The target is Dps, the DNA starvation/stationary phase protection protein from Cyanobacteriota.

Target sequence: MSRDSQYFYSTRIDIPEMLRTQLIELLNQTLASTLDLKTQVKQAHWNVKGKDFYQLHELFDEIAAEVEEFIDLVAERITALGGYALGTARIAAQQSELPEYPFDLVEGMDHVTALADRFAIYAKSLRDGIQKTNELNEMNTNDLYIEISRTIDKRLWFLEAHLQTATNTSGAATANTQSHAVKAGAKEAKALR

Starting minibinder: MIEELEAEFEAFIAPLEALENSPGVSKEERKFLKKLIRFYRKSHRRFIWALKNEQKAEEEQSQ

Computed backbone of the complex, before any changes:
């Protein structure tokens, strides 16, 4: 898989082939994780139970639809660079950076926690992509990573808000961790967790 | 049945509304919480409406 340069398509884009090869490899790693993330959100959507069932069922479905849009954005950037998008279930299973989704969850908030953990890992991988594309000075792909990163940070914040009930916001002693999640509102503190 | 579901929804939403009104949240975080709460209230209303229509259909068929 890391030798995908052998499936390189001819293109008139004015980006050198060596640079396109590096971008395509990075983007295919992201594509695998994005596909896996979507399937794990759907797993939560299908399996959430209990008194919070309907609310979480609807939220997870909306989140999955957003992640689905990112699959297309990433795949289409790969092909625009002359690459071959590697988006089958088998490739995603082998290449994804996400841990396997747990199958023993009982409460709806356990699903929220599992998804928040995975969104945090994915958010970090997107920030690594922002850094790498900046170092490569390829700003269109950099802008793509930033766009996805902003939405993912917002969804991580939404997930974490459920975990910050009145019992979790009661103490000044929790101010360091909860203040970062709450105060950041804009995105960055959710990633620090 | 529907009354119980309304009570369960209010118990679900109350911590989020408390967080929204907390002095510890920023203006931006408050905007996000309002959007989330609005999403849930809209979804809940559709759910209750669908349940009322299902109950009405069952009553008409059993008559």
């Amino acid at each position: 898989m890391s030798r995908d340069s052998q499936y390189f398509y001819s293109t008139r884009i004015d980006i050198p082939e060596m640079l396109r090869t590096q971008l395509i490899e990075l983007l295919n790693q992201t594509l695998a994780s994005t596909l896996d993330l979507k399937t794990q959100v759907k797993q939560a959507h299908w399996n959430v139970k209990g008194k919070d069932f309907y609310q979480l069922h609807e939220l997870f479905d909306e989140i999955a639809a957003e992640v689905e849009e990112f699959i297309d954005l990433v795949a289409e950037r790969i092909t625009a660079l002359g690459g071959y998008a590697l988006g089958t279930a088998r490739i995603a299973a082998q290449q994804s950076e996400l841990p396997e989704y747990p199958f023993d969850l009982v409460e709806g908030m356990d699903h929220v926690t599992a998804l928040a953990d995975r969104f945090a890992i994915y958010a970090k991988s997107l920030r690594d992509g922002i850094q790498k594309t900046n170092e490569l000075n390829e700003m269109n792909t950099n802008d793509l990573y930033i766009e996805i990163s902003r939405t993912i940070d917002k969804r991580l914040w939404f997930l974490e808000a459920h975990l910050q009930t009145a019992t979790n916001t009661s103490g000044a002693a929790t101010a360091n961790t909860q203040s970062h999640a709450v105060k950041a509102g804009a995105k960055e503190a959710k990633a620090l967790r | 049945m529907i009354e119980e579901l309304e009570a369960e929804f209010e118990a679900f939403i109350a911590p989020l509304e408390a967080l929204e009104n907390s002095p510890g949240v920023s203006k931006e975080e408050r905007k996000f919480l309002k959007k989330l709460i609005r999403f849930y209230r809209k979804s809940h209303r559709r759910f209750i409406w669908a349940l009322k229509n299902e109950q009405k259909a069952e009553e008409e068929q059993s008559q």

Every structure here is computed, and every effect comes from comparing scores of predicted interfaces rather than from measurement.

We begin with Phe12His + Tyr40Asn. The binder's Phe12 rests against Asp52, Gln55, Met109 and His162 of the target, while its Tyr40 contacts Gln55 and Leu59 and hydrogen-bonds to His162. This candidate comes out far behind in the prediction, with no reliable placement on the target. Shrinking both side chains and making them more polar probably removes too much packing.

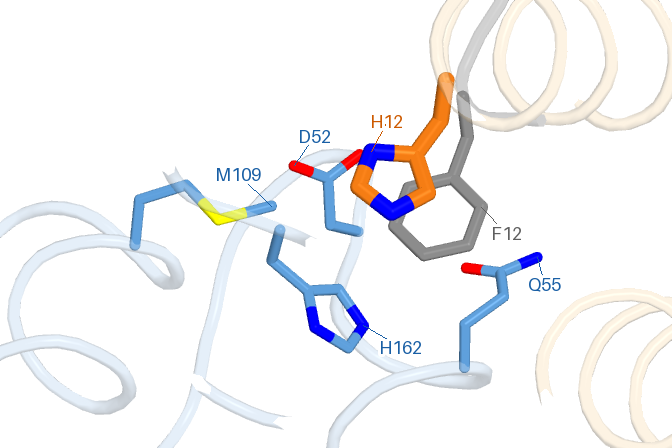
Phe12His on the earlier pose, near target Asp52, Gln55, Met109 and His162; close-ups show old side chains gray, new ones orange and target residues blue. Here and below, any dashes link polar atoms that lie close in one sampled model; the description keeps to bonds found in a majority of the models.

Next is Glu28Gln + Phe47Trp, both in the binder's second helix. Glu28 has no lasting contact, and Phe47 leans on target Tyr54. The score is essentially unchanged, so we keep the parent sequence, our best so far. Trp47 still meets Tyr54, and its larger ring apparently adds little.

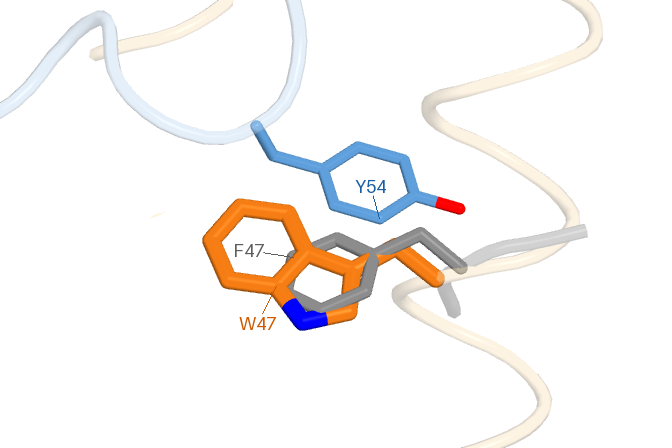
Phe47Trp beside target Tyr54.

In Gly24Gln + Leu33Asp, the glycine sits in a binder loop without a regular partner, and the leucine lies against target Trp157. The pair is far inferior by the score, and docking becomes uncertain. A charged carboxylate is plausibly a poor neighbor for that indole, though losing the flexible glycine could also matter.

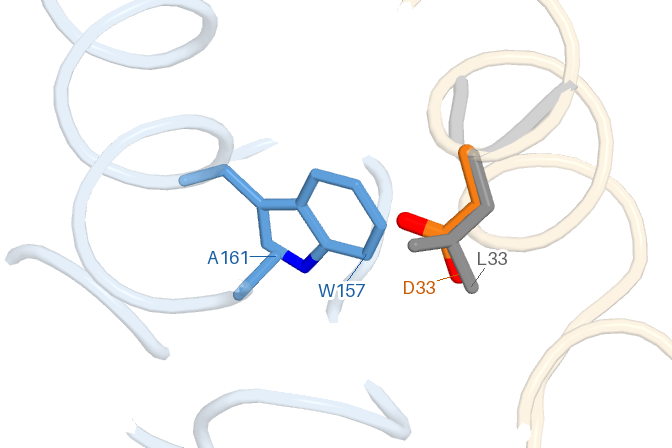
Leu33Asp on the earlier pose, with target Trp157 and Ala161.

Gly24Ser + Phe32Trp changes the same loop and a binder ring that touches target Lys154, Trp157 and Phe158. It comes out ahead and becomes the parent sequence. Ser24 forms no persistent contact, and Trp32 keeps the same partners. A broader ring may cover this aromatic patch more fully, but we cannot separate that from an effect on the loop.

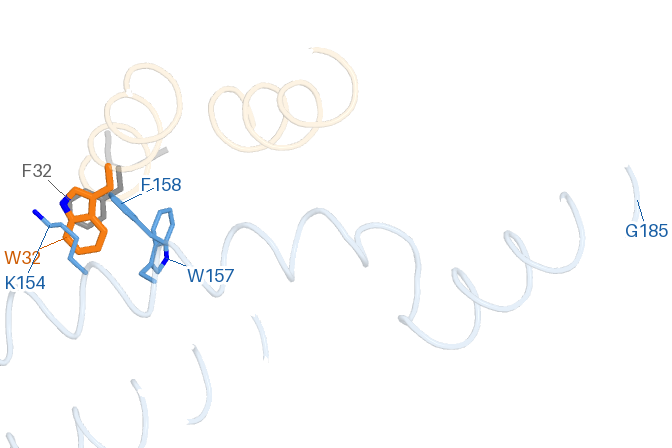
Phe32Trp among target Lys154, Trp157 and Phe158.

Now consider Glu8Leu + Leu36Arg. The binder's Glu8 only grazes target Lys51, whereas Leu36 nestles against Phe158 and His162. The prediction puts this candidate far behind and finds no convincing binding mode. The likelier cause is the long, charged arginine entering a largely nonpolar site.

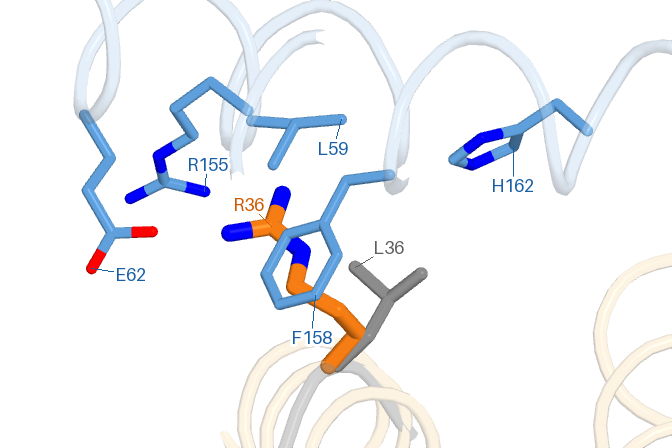
Leu36Arg on the earlier pose, near target Leu59, Phe158 and His162.

Glu29Leu + Leu33Tyr alters two binder residues that touch target Trp157, the glutamate also through a hydrogen bond. By the score, the result is inferior. Leu29 loses its hold on Trp157, and Tyr33 leaves that ring and hydrogen-bonds to target Gln164. The new bond seemingly cannot repay the lost packing.

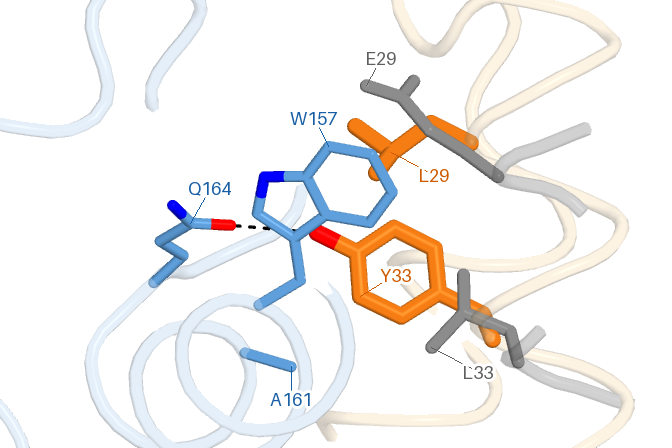
Glu29Leu + Leu33Tyr with target Trp157, Ala161 and Gln164.

With Phe9Tyr + Tyr40Lys, we change two binder rings that meet target Gln55, the second also reaching Leu59 and His162. This candidate falls far behind in the prediction and has no dependable pose. Adding a hydroxyl is the milder change, so suspicion falls on the flexible, charged lysine standing in for a hydrogen-bonding ring.

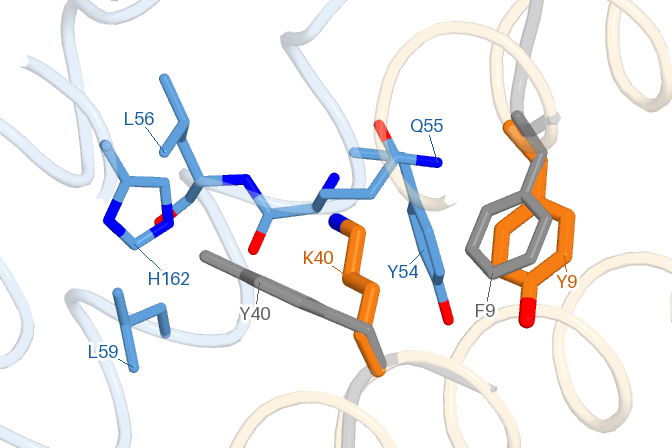
Phe9Tyr + Tyr40Lys on the earlier pose, with target Gln55, Leu59 and His162.

Leu33Ala + Phe47Tyr revisits the binder's contacts with target Trp157 and Tyr54, respectively. It is superior by the score, and we carry both replacements forward. Each keeps its partner, but the binder shifts: its Leu16 now reaches target Ala161, Leu19 reaches Trp157, and Leu36 reaches Leu59. A small nonpolar residue at 33 may let the helices settle closer, although Tyr47 could share the credit.

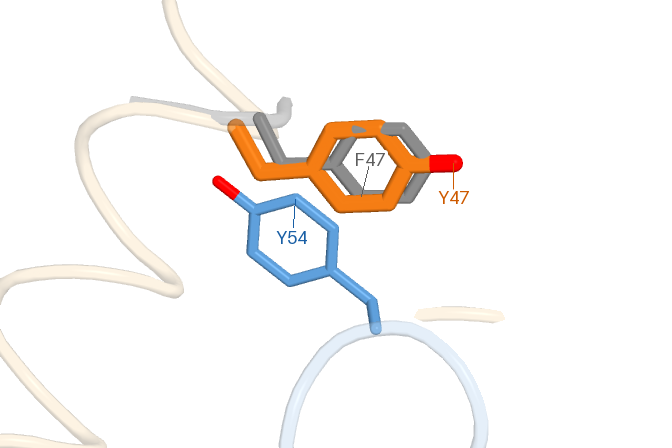
Phe47Tyr beside target Tyr54.

Leu16Phe + Leu36Phe enlarges a leucine on each binder helix, one touching target Ala161, the other Leu59 and Phe158. The candidate comes out far behind, and the model cannot seat it with confidence. Together, the rings may crowd the interface.

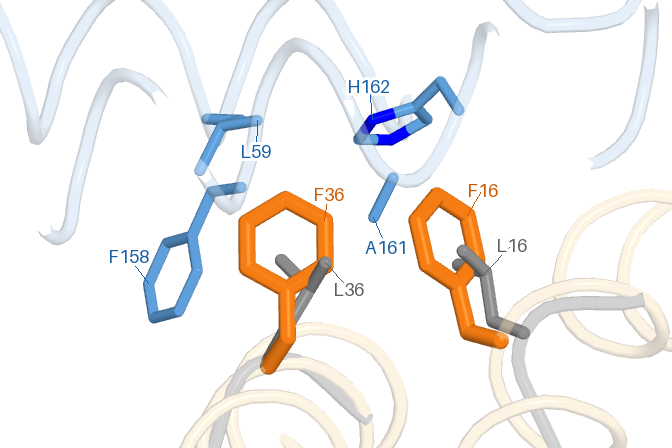
Leu16Phe + Leu36Phe on the earlier pose, near target Leu59, Phe158, Ala161 and His162.

Then comes Pro15Ser + Leu36Asn. The binder's proline has no stable partner, while the leucine spans target Leu59 and Phe158. Far inferior by the score, this pair yields no trustworthy pose. Asparagine is close to leucine in size, so its polarity may be the trouble, though removing proline could also reshape the first helix.

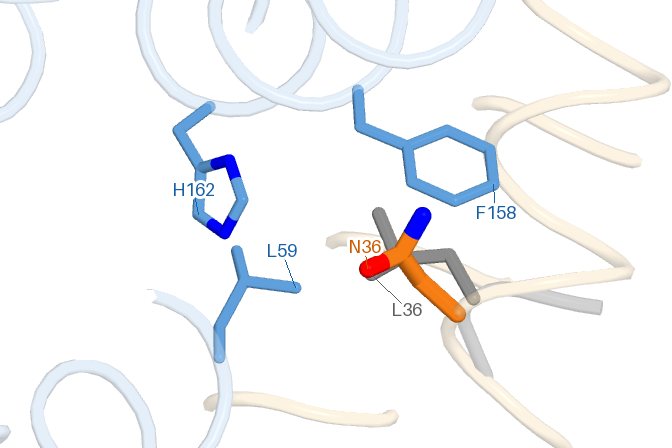
Leu36Asn on the earlier pose, with target Leu59, Phe158 and His162.

Glu29Met + Leu36Ala replaces the binder's hydrogen-bonding partner for target Trp157 and trims the leucine against Leu59 and Phe158. In the prediction it lands far behind, without a well-defined placement. Alanine probably leaves a hollow, and methionine cannot reproduce the glutamate's polar contact.

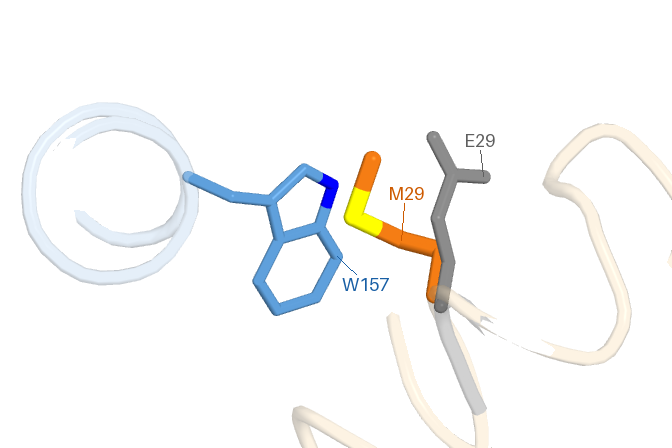
Glu29Met on the earlier pose, beside target Trp157.

Take Lys35Glu + Tyr40His. The binder's Lys35 sits near a like charge, target Lys154, and Tyr40 packs against Gln55 and Leu59 while hydrogen-bonding to His162. This candidate comes out ahead and is our new parent sequence. Glu35 forms a salt bridge with Lys154 and touches target Phe158, while His40 preserves the hydrogen bond and the packing against Gln55 and Leu59. As the pose shifts, binder Leu16 gains target His162, and binder Ser43 loses a backbone hydrogen bond to Tyr54. Turning repulsion into attraction is a plausible explanation, but neither replacement is tested alone.

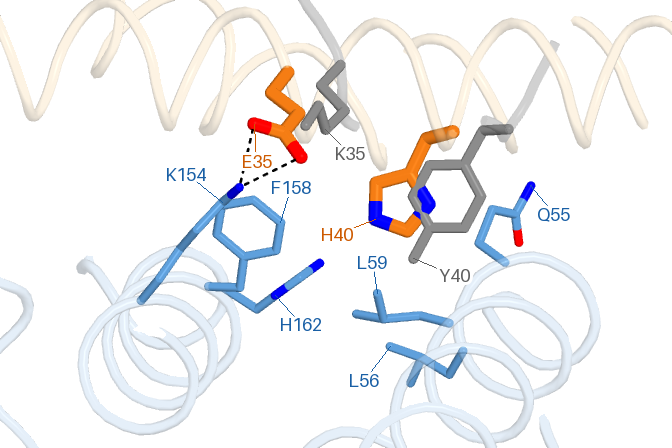
Lys35Glu + Tyr40His with target Gln55, Leu59, Lys154, Phe158 and His162.

Glu35Lys + His40Leu changes those same binder residues, the partners of target Lys154 and His162. The score rates it far inferior, and no credible pose emerges. Repulsion presumably returns, yet earlier parent sequences dock with Lys35, which suggests that losing the hydrogen-bonding ring at 40 matters too.

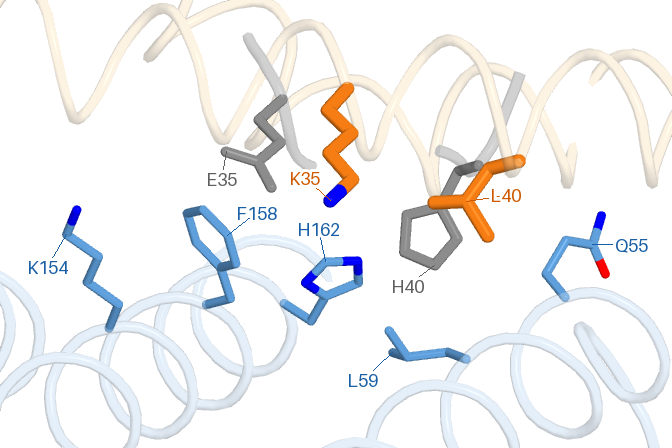
Glu35Lys + His40Leu on the earlier pose, near target Gln55, Leu59, Lys154 and His162.

In Glu35Ala + Leu36Phe, the binder's glutamate starts out paired with target Lys154, and its leucine lies against Leu59, Phe158 and His162. The candidate comes out behind. Ala35 still touches Phe158 but has no salt bridge, and Phe36 trades Leu59 for Trp157 and Ala161. The binder shifts, gaining some contacts while its Phe9 and Phe12 lose target Gln55, and Phe12 also loses Asp52. So phenylalanine can fit at 36, but apparently by displacing the first helix.

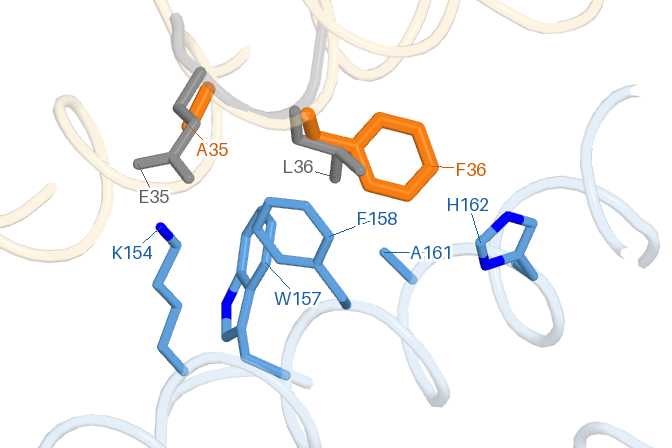
Glu35Ala + Leu36Phe with target Lys154, Trp157, Phe158 and His162, the old binder overlaid on the new pose.

Glu29Gln + Ala50Leu changes the binder glutamate bonded to target Trp157 and an alanine with no consistent contact. The prediction comes out about level, and the parent sequence stays. Gln29 touches Trp157 without the hydrogen bond, while Leu50 merely brushes target Tyr54. That bond may be dispensable as long as packing remains.

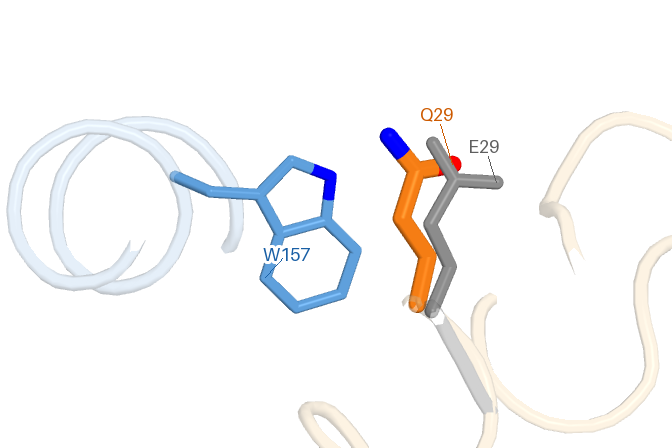
Glu29Gln beside target Trp157, the old binder overlaid on the new pose.

The best design overall carries Gly24Ser + Phe32Trp + Leu33Ala + Lys35Glu + Tyr40His + Phe47Tyr. It is far superior to the start by the score, and its interface is confidently predicted.

Final sequence: MIEELEAEFEAFIAPLEALENSPSVSKEERKWAKELIRFHRKSHRRYIWALKNEQKAEEEQSQ

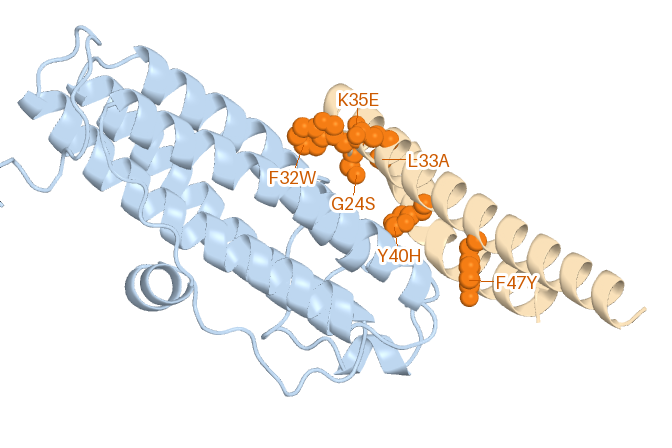
The final complex, with the target pale blue, the binder pale orange and side chains that differ from the start as orange spheres.

So what does this target want? Bearing in mind that replacements came in pairs, the predictions favor covering its Trp157, Phe158 and Ala161 with nonpolar side chains: a broad aromatic at binder position 32, a small residue at 33, and leucines at 16, 19 and 36. At 40 they favor a ring that hydrogen-bonds to target His162, either histidine or tyrosine. The binder's Phe9, Phe12 and Phe39 cover the neighboring surface around target Gln55 and Leu59, and an aromatic at 47 meets Tyr54. Opposite charges complete the modelled interface, with binder Glu35 facing target Lys154 and binder Arg46 facing Glu58.

The predictions argue against putting aspartate or tyrosine at binder position 33, a positive charge at 35, or a residue without a ring at 40. They also favor leaving Leu36 alone, since every candidate that changes it falls behind, whether the newcomer is larger, smaller, polar or charged.